A nanobody against an Agenet domain-containing protein

We start with this nanobody: QVQLVESGGGLVRPGGSLRLSCAASGSTSSIFSMGWYRQAPGKQRELVARIGRDFTPSYADSVKGRFTISRDNAKNAVYLQMNSLKPEDTAVYYCNALTLSGSRASYWGQGTQVTVSS

Its target is an Agenet domain-containing protein from flowering plants: MVFRRGDQVEVSSKEDGFAGSYFPATVVSELTKEEYIVQYMTLLKEDKSGPLREIVAPDEIRPVPPEIPATGFNLRDRVDAFANDGWWVGKITGKIGAKYFVRFQSTGDEGAYSLSDLRVHQEYVNGKWVPS

The two are predicted to dock like this:
Amino acid sequence: MVFRRGDQVEVSSKEDGFAGSYFPATVVSELTKEEYIVQYMTLLKEDKSGPLREIVAPDEIRPVPPEIPATGFNLRDRVDAFANDGWWVGKITGKIGAKYFVRFQSTGDEGAYSLSDLRVHQEYVNGKWVPS
Amino acid sequence: QVQLVESGGGLVRPGGSLRLSCAASGSTSSIFSMGWYRQAPGKQRELVARIGRDFTPSYADSVKGRFTISRDNAKNAVYLQMNSLKPEDTAVYYCNALTLSGSRASYWGQGTQVTVSS
């Protein structure tokens, strides 16, 4: 997949504890080594003076997943929860009232989320979106 | 950068208690999540307890009701109170912290040994 200036993308991290997390960003430019400069929509510079920019490798960037409407989720469904400025993959472990409990793959912990903070989890494999 | 130092491990008999401490230093305001993991010989490292910015704790099923995680922002510390200890709790316990400001990063302490034995 080749990205262009202005494309909306999601950026992953190879850092331990961030597996399955994706942070929304916009492509600023393509570099000469198939790397991109991105500007994050949510992450800030260390001094909080403005949006963070990073050089990202080809395997750390993907398009924004297609929107899949969901009116609810079932036990063990794989979802992404929007938390801590990004999307984090987990599984539904329960529901109390309007809140779904999600156990996260990256950290192993659990949190409660409304439907509006959840989306259907999708994998981007060889340039294609695959349901999980 | 964040540095983590664990303390409070030791040898205790079954049914006993220990309190682990993890002191964080450096860019501690960037930490959004802290937790305790443990690793027994020949086993994979596993989550024990985790606590986020909202101070909502999460626990592994095997320790729920026996262990309590807490966070003291004034001291930049996280604690694990371990009650009703069992031989199965024997492991090296590691503190972990996750940061978002500037860059995404994960930090680990050196570990503290907990041994539950008669």

Every structure and binding verdict here comes from prediction, not measurement. Numbering runs sequentially along each chain, with no antibody scheme.

The binder's CDR3 lays L100 and R104 against target F18, F23 and L43, while F32 of CDR1 meets target F18, N84 and W88. CDR2 and the nearby framework cover the target's T107 to E110. Each round makes replacements in the best design so far, the incumbent.

Round 1. For L100→G/S103→R/S106→N, the affinity prediction is an improvement over the incumbent, and all three carry forward. Glycine gives up leucine's hydrophobic contacts, while neighbouring S101 gains a hydrogen bond to the backbone of target L44. Binder R103 finds no lasting partner. N106 adds a hydrogen bond to target D16 as binder W108 loses its own. No single replacement can take the credit.

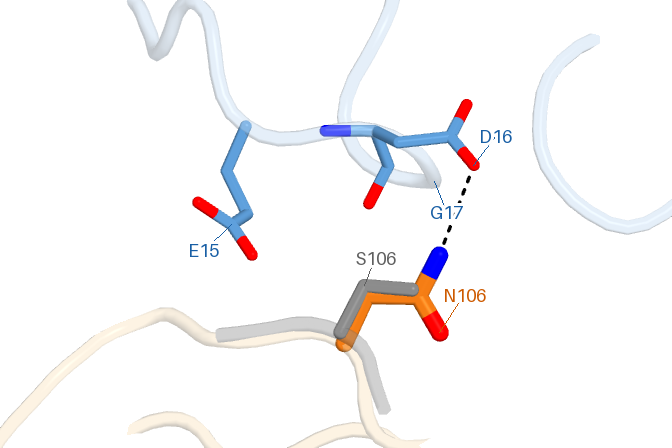
S106→N beside target E15, D16 and G17, with the old side chain gray, the new one orange and target residues blue. Here and below, any dashes link polar atoms that lie close in one sampled model; the discussion ignores those that don't recur across predictions.

Round 2. Carrying R104→K, the binder is predicted to be far weaker than the incumbent. Lysine still lies against target F18, F23 and L43, but loses the salt bridge to target E54 and the hydrogen bond to the target's V11 backbone. Arginine's broad, flat guanidinium group probably links partners that lysine's amine cannot reach together.

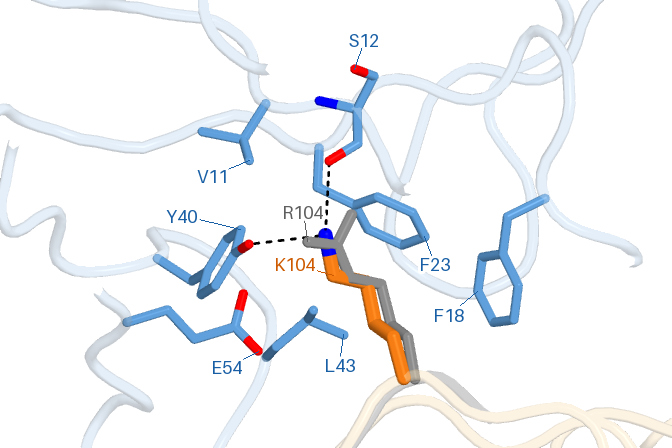
R104→K among target V11, F18, F23, Y40 and E54.

Round 3. Predicted affinity following F32→L/G102→N/R104→K turns out far lower. The original residues supply an aromatic contact with target W88, a backbone hydrogen bond with target L44, and the arginine network. The variant cannot be placed reliably, so its contacts are unknown, though the lysine alone could account for the decline.

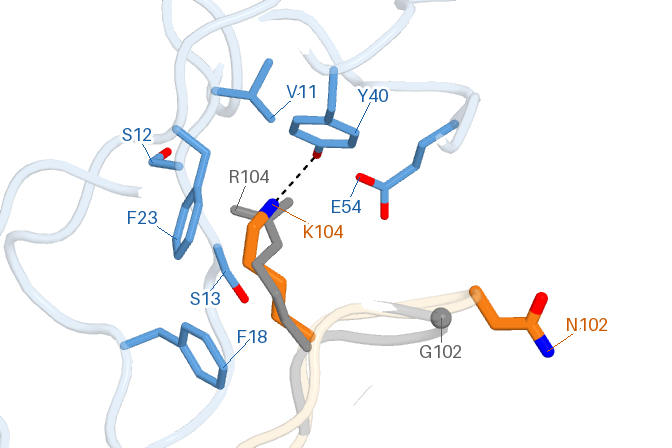
R104→K and G102→N, with target F18, F23, Y40 and E54.

Round 4. For F32→Y/L98→F/G100→R, the affinity prediction is a steep decline. Binder F32 and L98 rest against target F18, and G100 grazes target L43. Enlarging all three may crowd this patch, but there is no dependable model of the complex to confirm it.

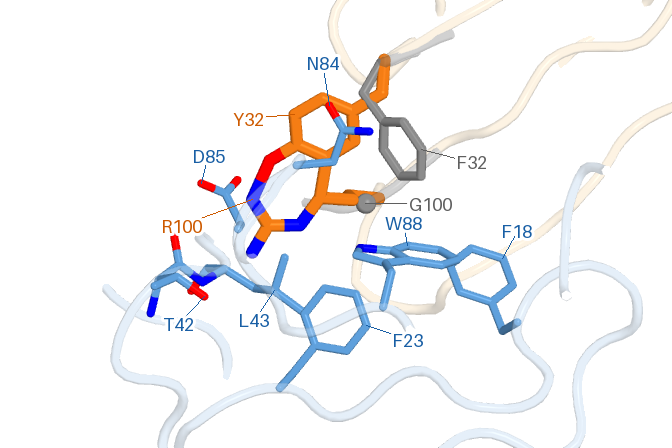
G100→R and F32→Y laid onto the incumbent's pose, near target F18, L43, N84 and W88.

Round 5. Carrying T56→I, the binder is expected to bind about as well as the incumbent, which stays. Neither threonine nor isoleucine at this CDR2 position keeps contact with the target, so the added hydrophobic surface apparently goes unused.

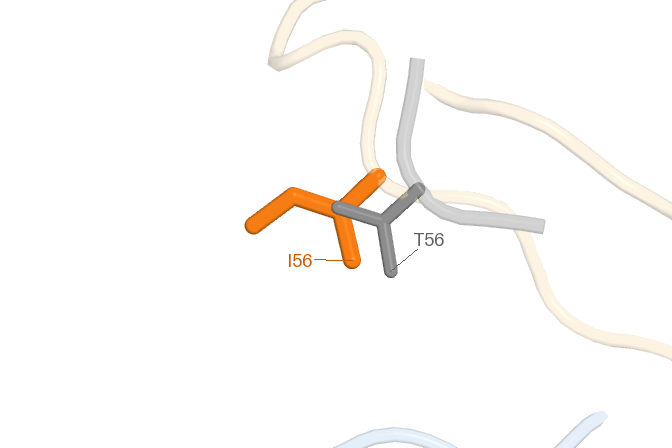
T56→I, with no target residue close enough to draw.

Round 6. Computed affinity following T56→S/G100→L/R104→K turns out far lower. S56 gains a backbone hydrogen bond with target E110, and L100 recovers its hydrophobic contacts. Lysine, however, again loses target V11 and E54, and the added contacts do not appear to compensate.

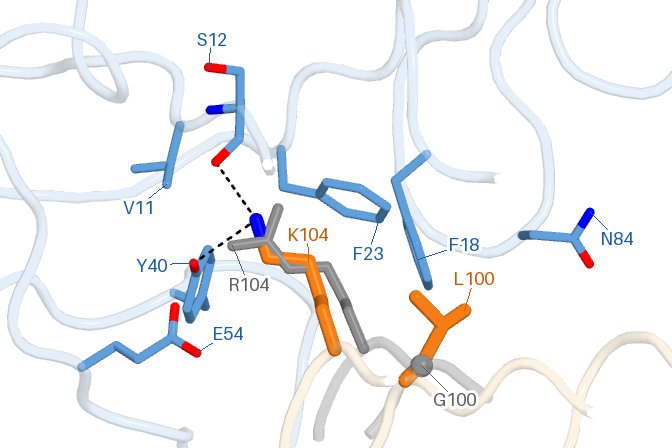
R104→K and G100→L among target F18, F23, Y40, E54 and N84.

Round 7. For N106→S, the affinity prediction is an improvement, and this reversion joins the incumbent. Serine keeps hydrogen bonds to target D16, and binder W108 regains its bond to that aspartate, perhaps because the smaller side chain leaves room. The gain in round 1 therefore probably came from L100→G, S103→R or both.

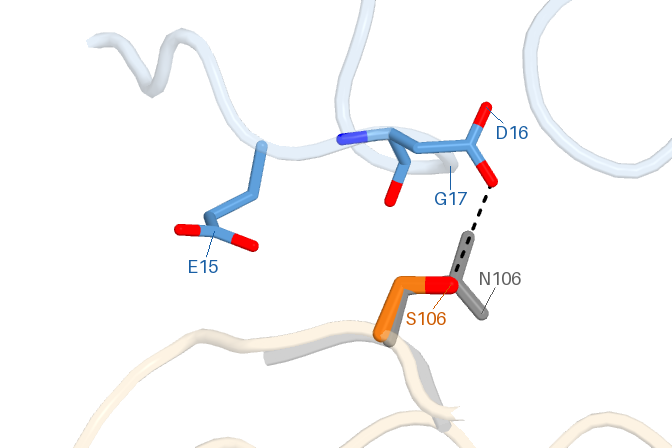
N106→S beside target E15, D16 and G17.

Round 8. Carrying R50→Q/T99→P/S101→T, the binder is predicted to be far weaker. Glutamine removes a positive charge beside target D109, proline constrains CDR3 near target F18, and threonine adds a branch beside target L44. Any of these could hurt, and no trustworthy pose emerges to tell us which.

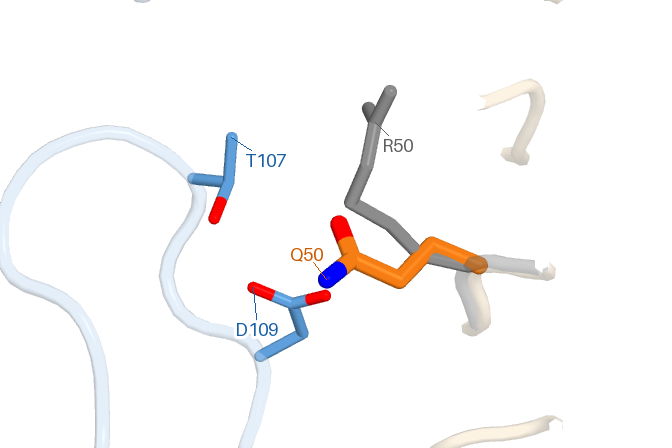
R50→Q laid onto the incumbent's pose, beside target T107 and D109.

Round 9. Modelled affinity following S58→V turns out lower. This CDR2 serine hydrogen-bonds to the backbone of target E110. Valine touches target D109 and E110 but has no hydroxyl to offer. That loss seems to matter, even though binder S33 and R50 gain polar contacts with target D109.

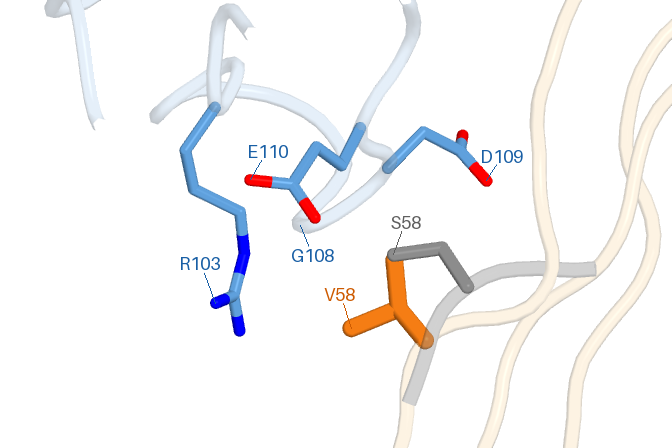
S58→V beside target R103, G108, D109 and E110.

Round 10. For D54→Q/T56→I/R104→K, the affinity prediction is a large decline. Two previously idle CDR2 positions reach the target: Q54 brushes its G111 and Y113, and I56 meets its F101. Lysine again loses target V11 and E54, which may mask any benefit from CDR2.

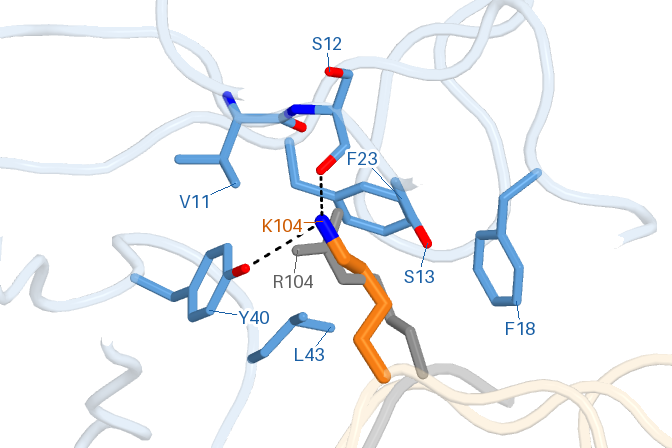
R104→K among target V11, S12, F18, F23 and Y40.

Round 11. Carrying F32→S, the binder is expected to be much weaker. Phenylalanine nestles against target F18, N84 and W88, whereas serine only skims N84. With no other contacts changing, the missing ring is the likely cause.

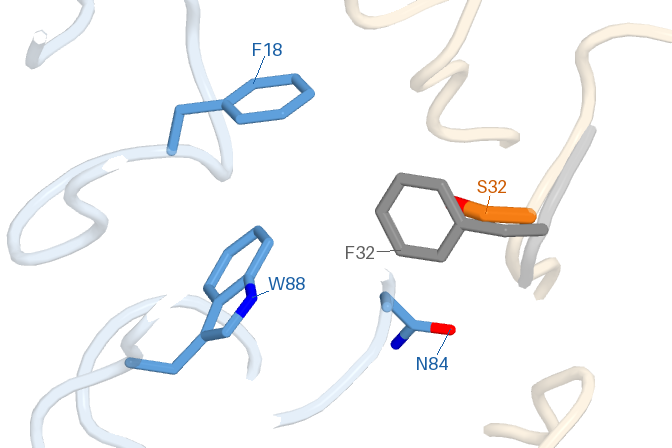
F32→S beside target F18, N84 and W88.

Round 12. Predicted affinity following R50→S turns out far lower. Arginine stretches along target T107 and D109. Serine hydrogen-bonds to D109 but no longer reaches T107, and binder Y37 loses its bond to that threonine's backbone. Length and positive charge both plausibly matter here.

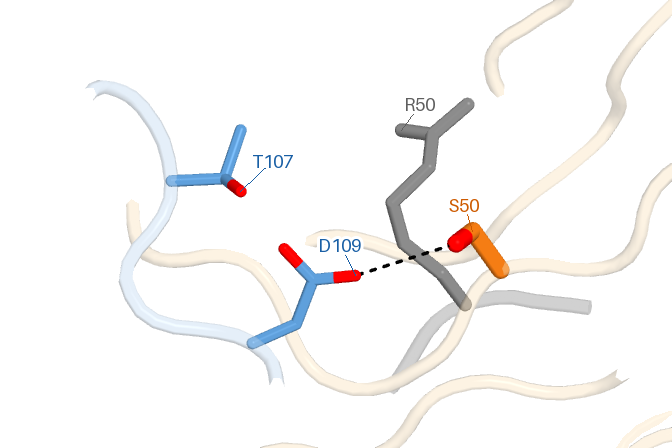
R50→S beside target T107 and D109.

Round 13. For T99→F/S101→I/R104→T, the affinity prediction is a sharp decline. Bulky hydrophobic side chains replace small polar ones near target F18 and L44, and threonine lacks the length and charge for arginine's bridge to target E54. These are only chemical expectations, since the variant's placement is uncertain.

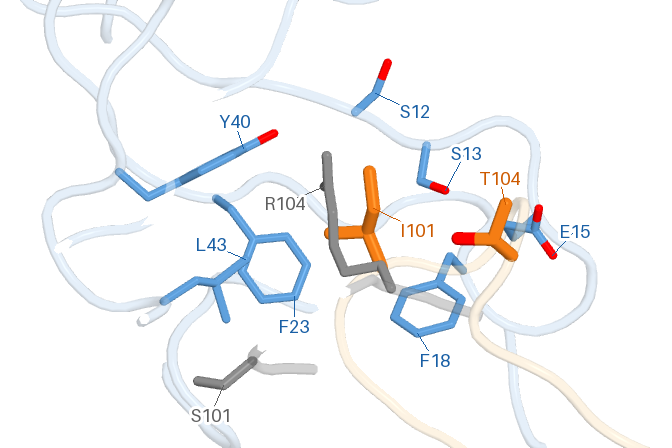
R104→T and S101→I laid onto the incumbent's pose, near target F18, F23, Y40 and L43.

Round 14. Carrying S27→D, the binder is predicted to be weaker. This CDR1 serine hydrogen-bonds to target E46. Aspartate instead sets a negative charge against that glutamate, probably trading attraction for repulsion.

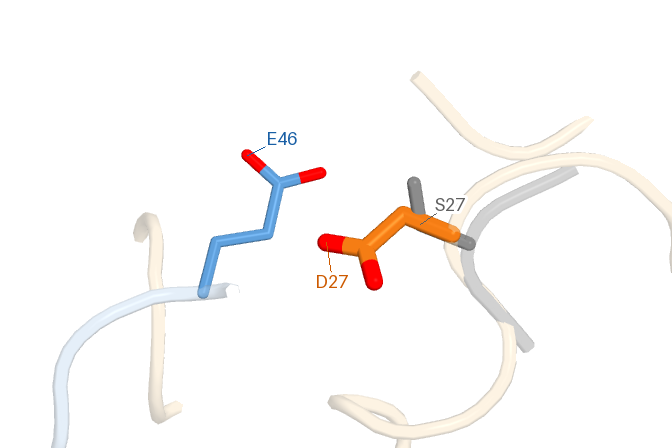
S27→D beside target E46.

Round 15. Computed affinity following R104→K, now with serine at binder position 106, turns out far lower. This time lysine keeps the salt bridge to target E54, yet still loses the bond to target V11 and the close fit against target Y40. Charge alone seems insufficient, which points to arginine's shape and hydrogen bonding.

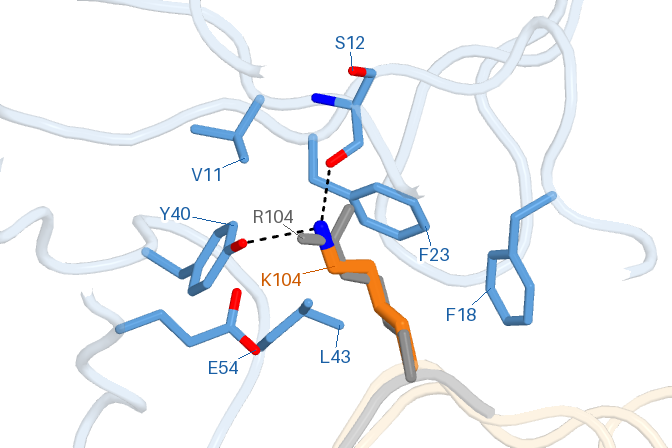
R104→K among target V11, F23, Y40, L43 and E54.

Round 16. For R103→K, the affinity prediction shows no real departure from the incumbent, which stays. Binder R103 makes only glancing contact with target E15, and lysine holds nothing steadily. The swap that costs so much next door is tolerated here, presumably because there is little to lose.

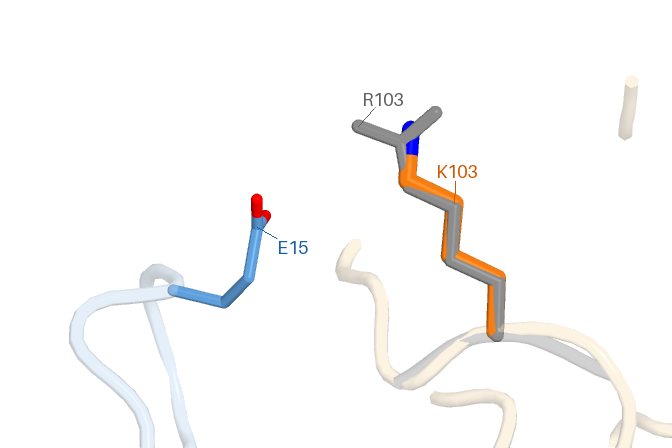
Binder R103→K near target E15.

Round 17. Carrying S29→N/D54→Q/T56→I, the binder is predicted to be stronger, and all three are kept. None of the old side chains holds the target steadily. Now N29 grazes target K48, Q54 meets target G111 and hydrogen-bonds to the target's A112 backbone, and I56 lies against target F101 and E110 to A112. Binder S33 gains a hydrogen bond and R50 a salt bridge with target D109, while binder S58 trades its bond to target E110 for one to target R103. A better-seated CDR2 is a reasonable inference, but T56→I alone made no clear difference earlier, and we cannot divide the credit.

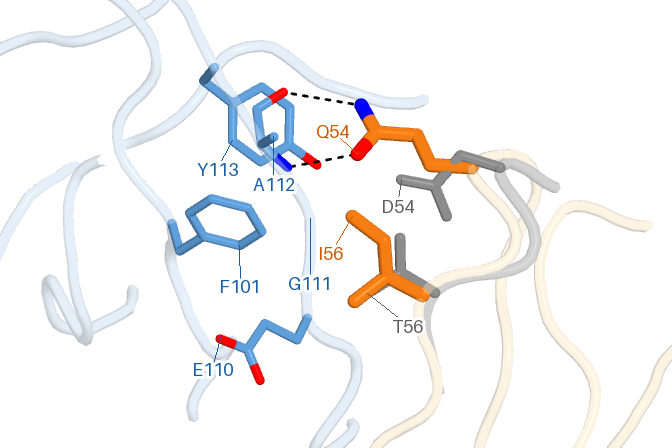
T56→I and D54→Q, with the old binder laid onto the new pose, beside target F101, E110, G111, A112 and Y113.

The best design overall is this one: QVQLVESGGGLVRPGGSLRLSCAASGSTNSIFSMGWYRQAPGKQRELVARIGRQFIPSYADSVKGRFTISRDNAKNAVYLQMNSLKPEDTAVYYCNALTGSGRRASYWGQGTQVTVSS

It carries S29→N/D54→Q/T56→I/L100→G/S103→R, has a confidently modelled interface, and is predicted to bind far better than the starting nanobody.

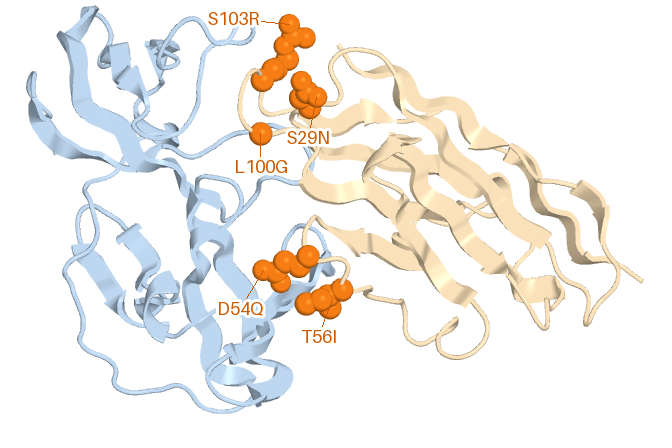
The final complex, with the target pale blue, the binder pale orange and side chains that differ from the start as orange spheres.

So what does this target want? Above all, the predictions favor three binder residues present from the start: arginine at 104 against target F18, F23, Y40 and E54; phenylalanine at 32 against target F18, N84 and W88; and arginine at 50 along target T107 and D109.

Around these, they favor serines at binder positions 27, 58 and 106, and a CDR3 whose S101 and G102 hydrogen-bond to the backbone of target L44. Glycine at 100 with arginine at 103 is favored as a combination, as are glutamine at 54 and isoleucine at 56, lying along the target's E110 to A112 strand, together with asparagine at 29.

They argue against lysine at binder position 104, shrinking 32 or 50 to serine, replacing the hydroxyl-bearing side chain at 58 with valine, and placing a negative charge beside target E46.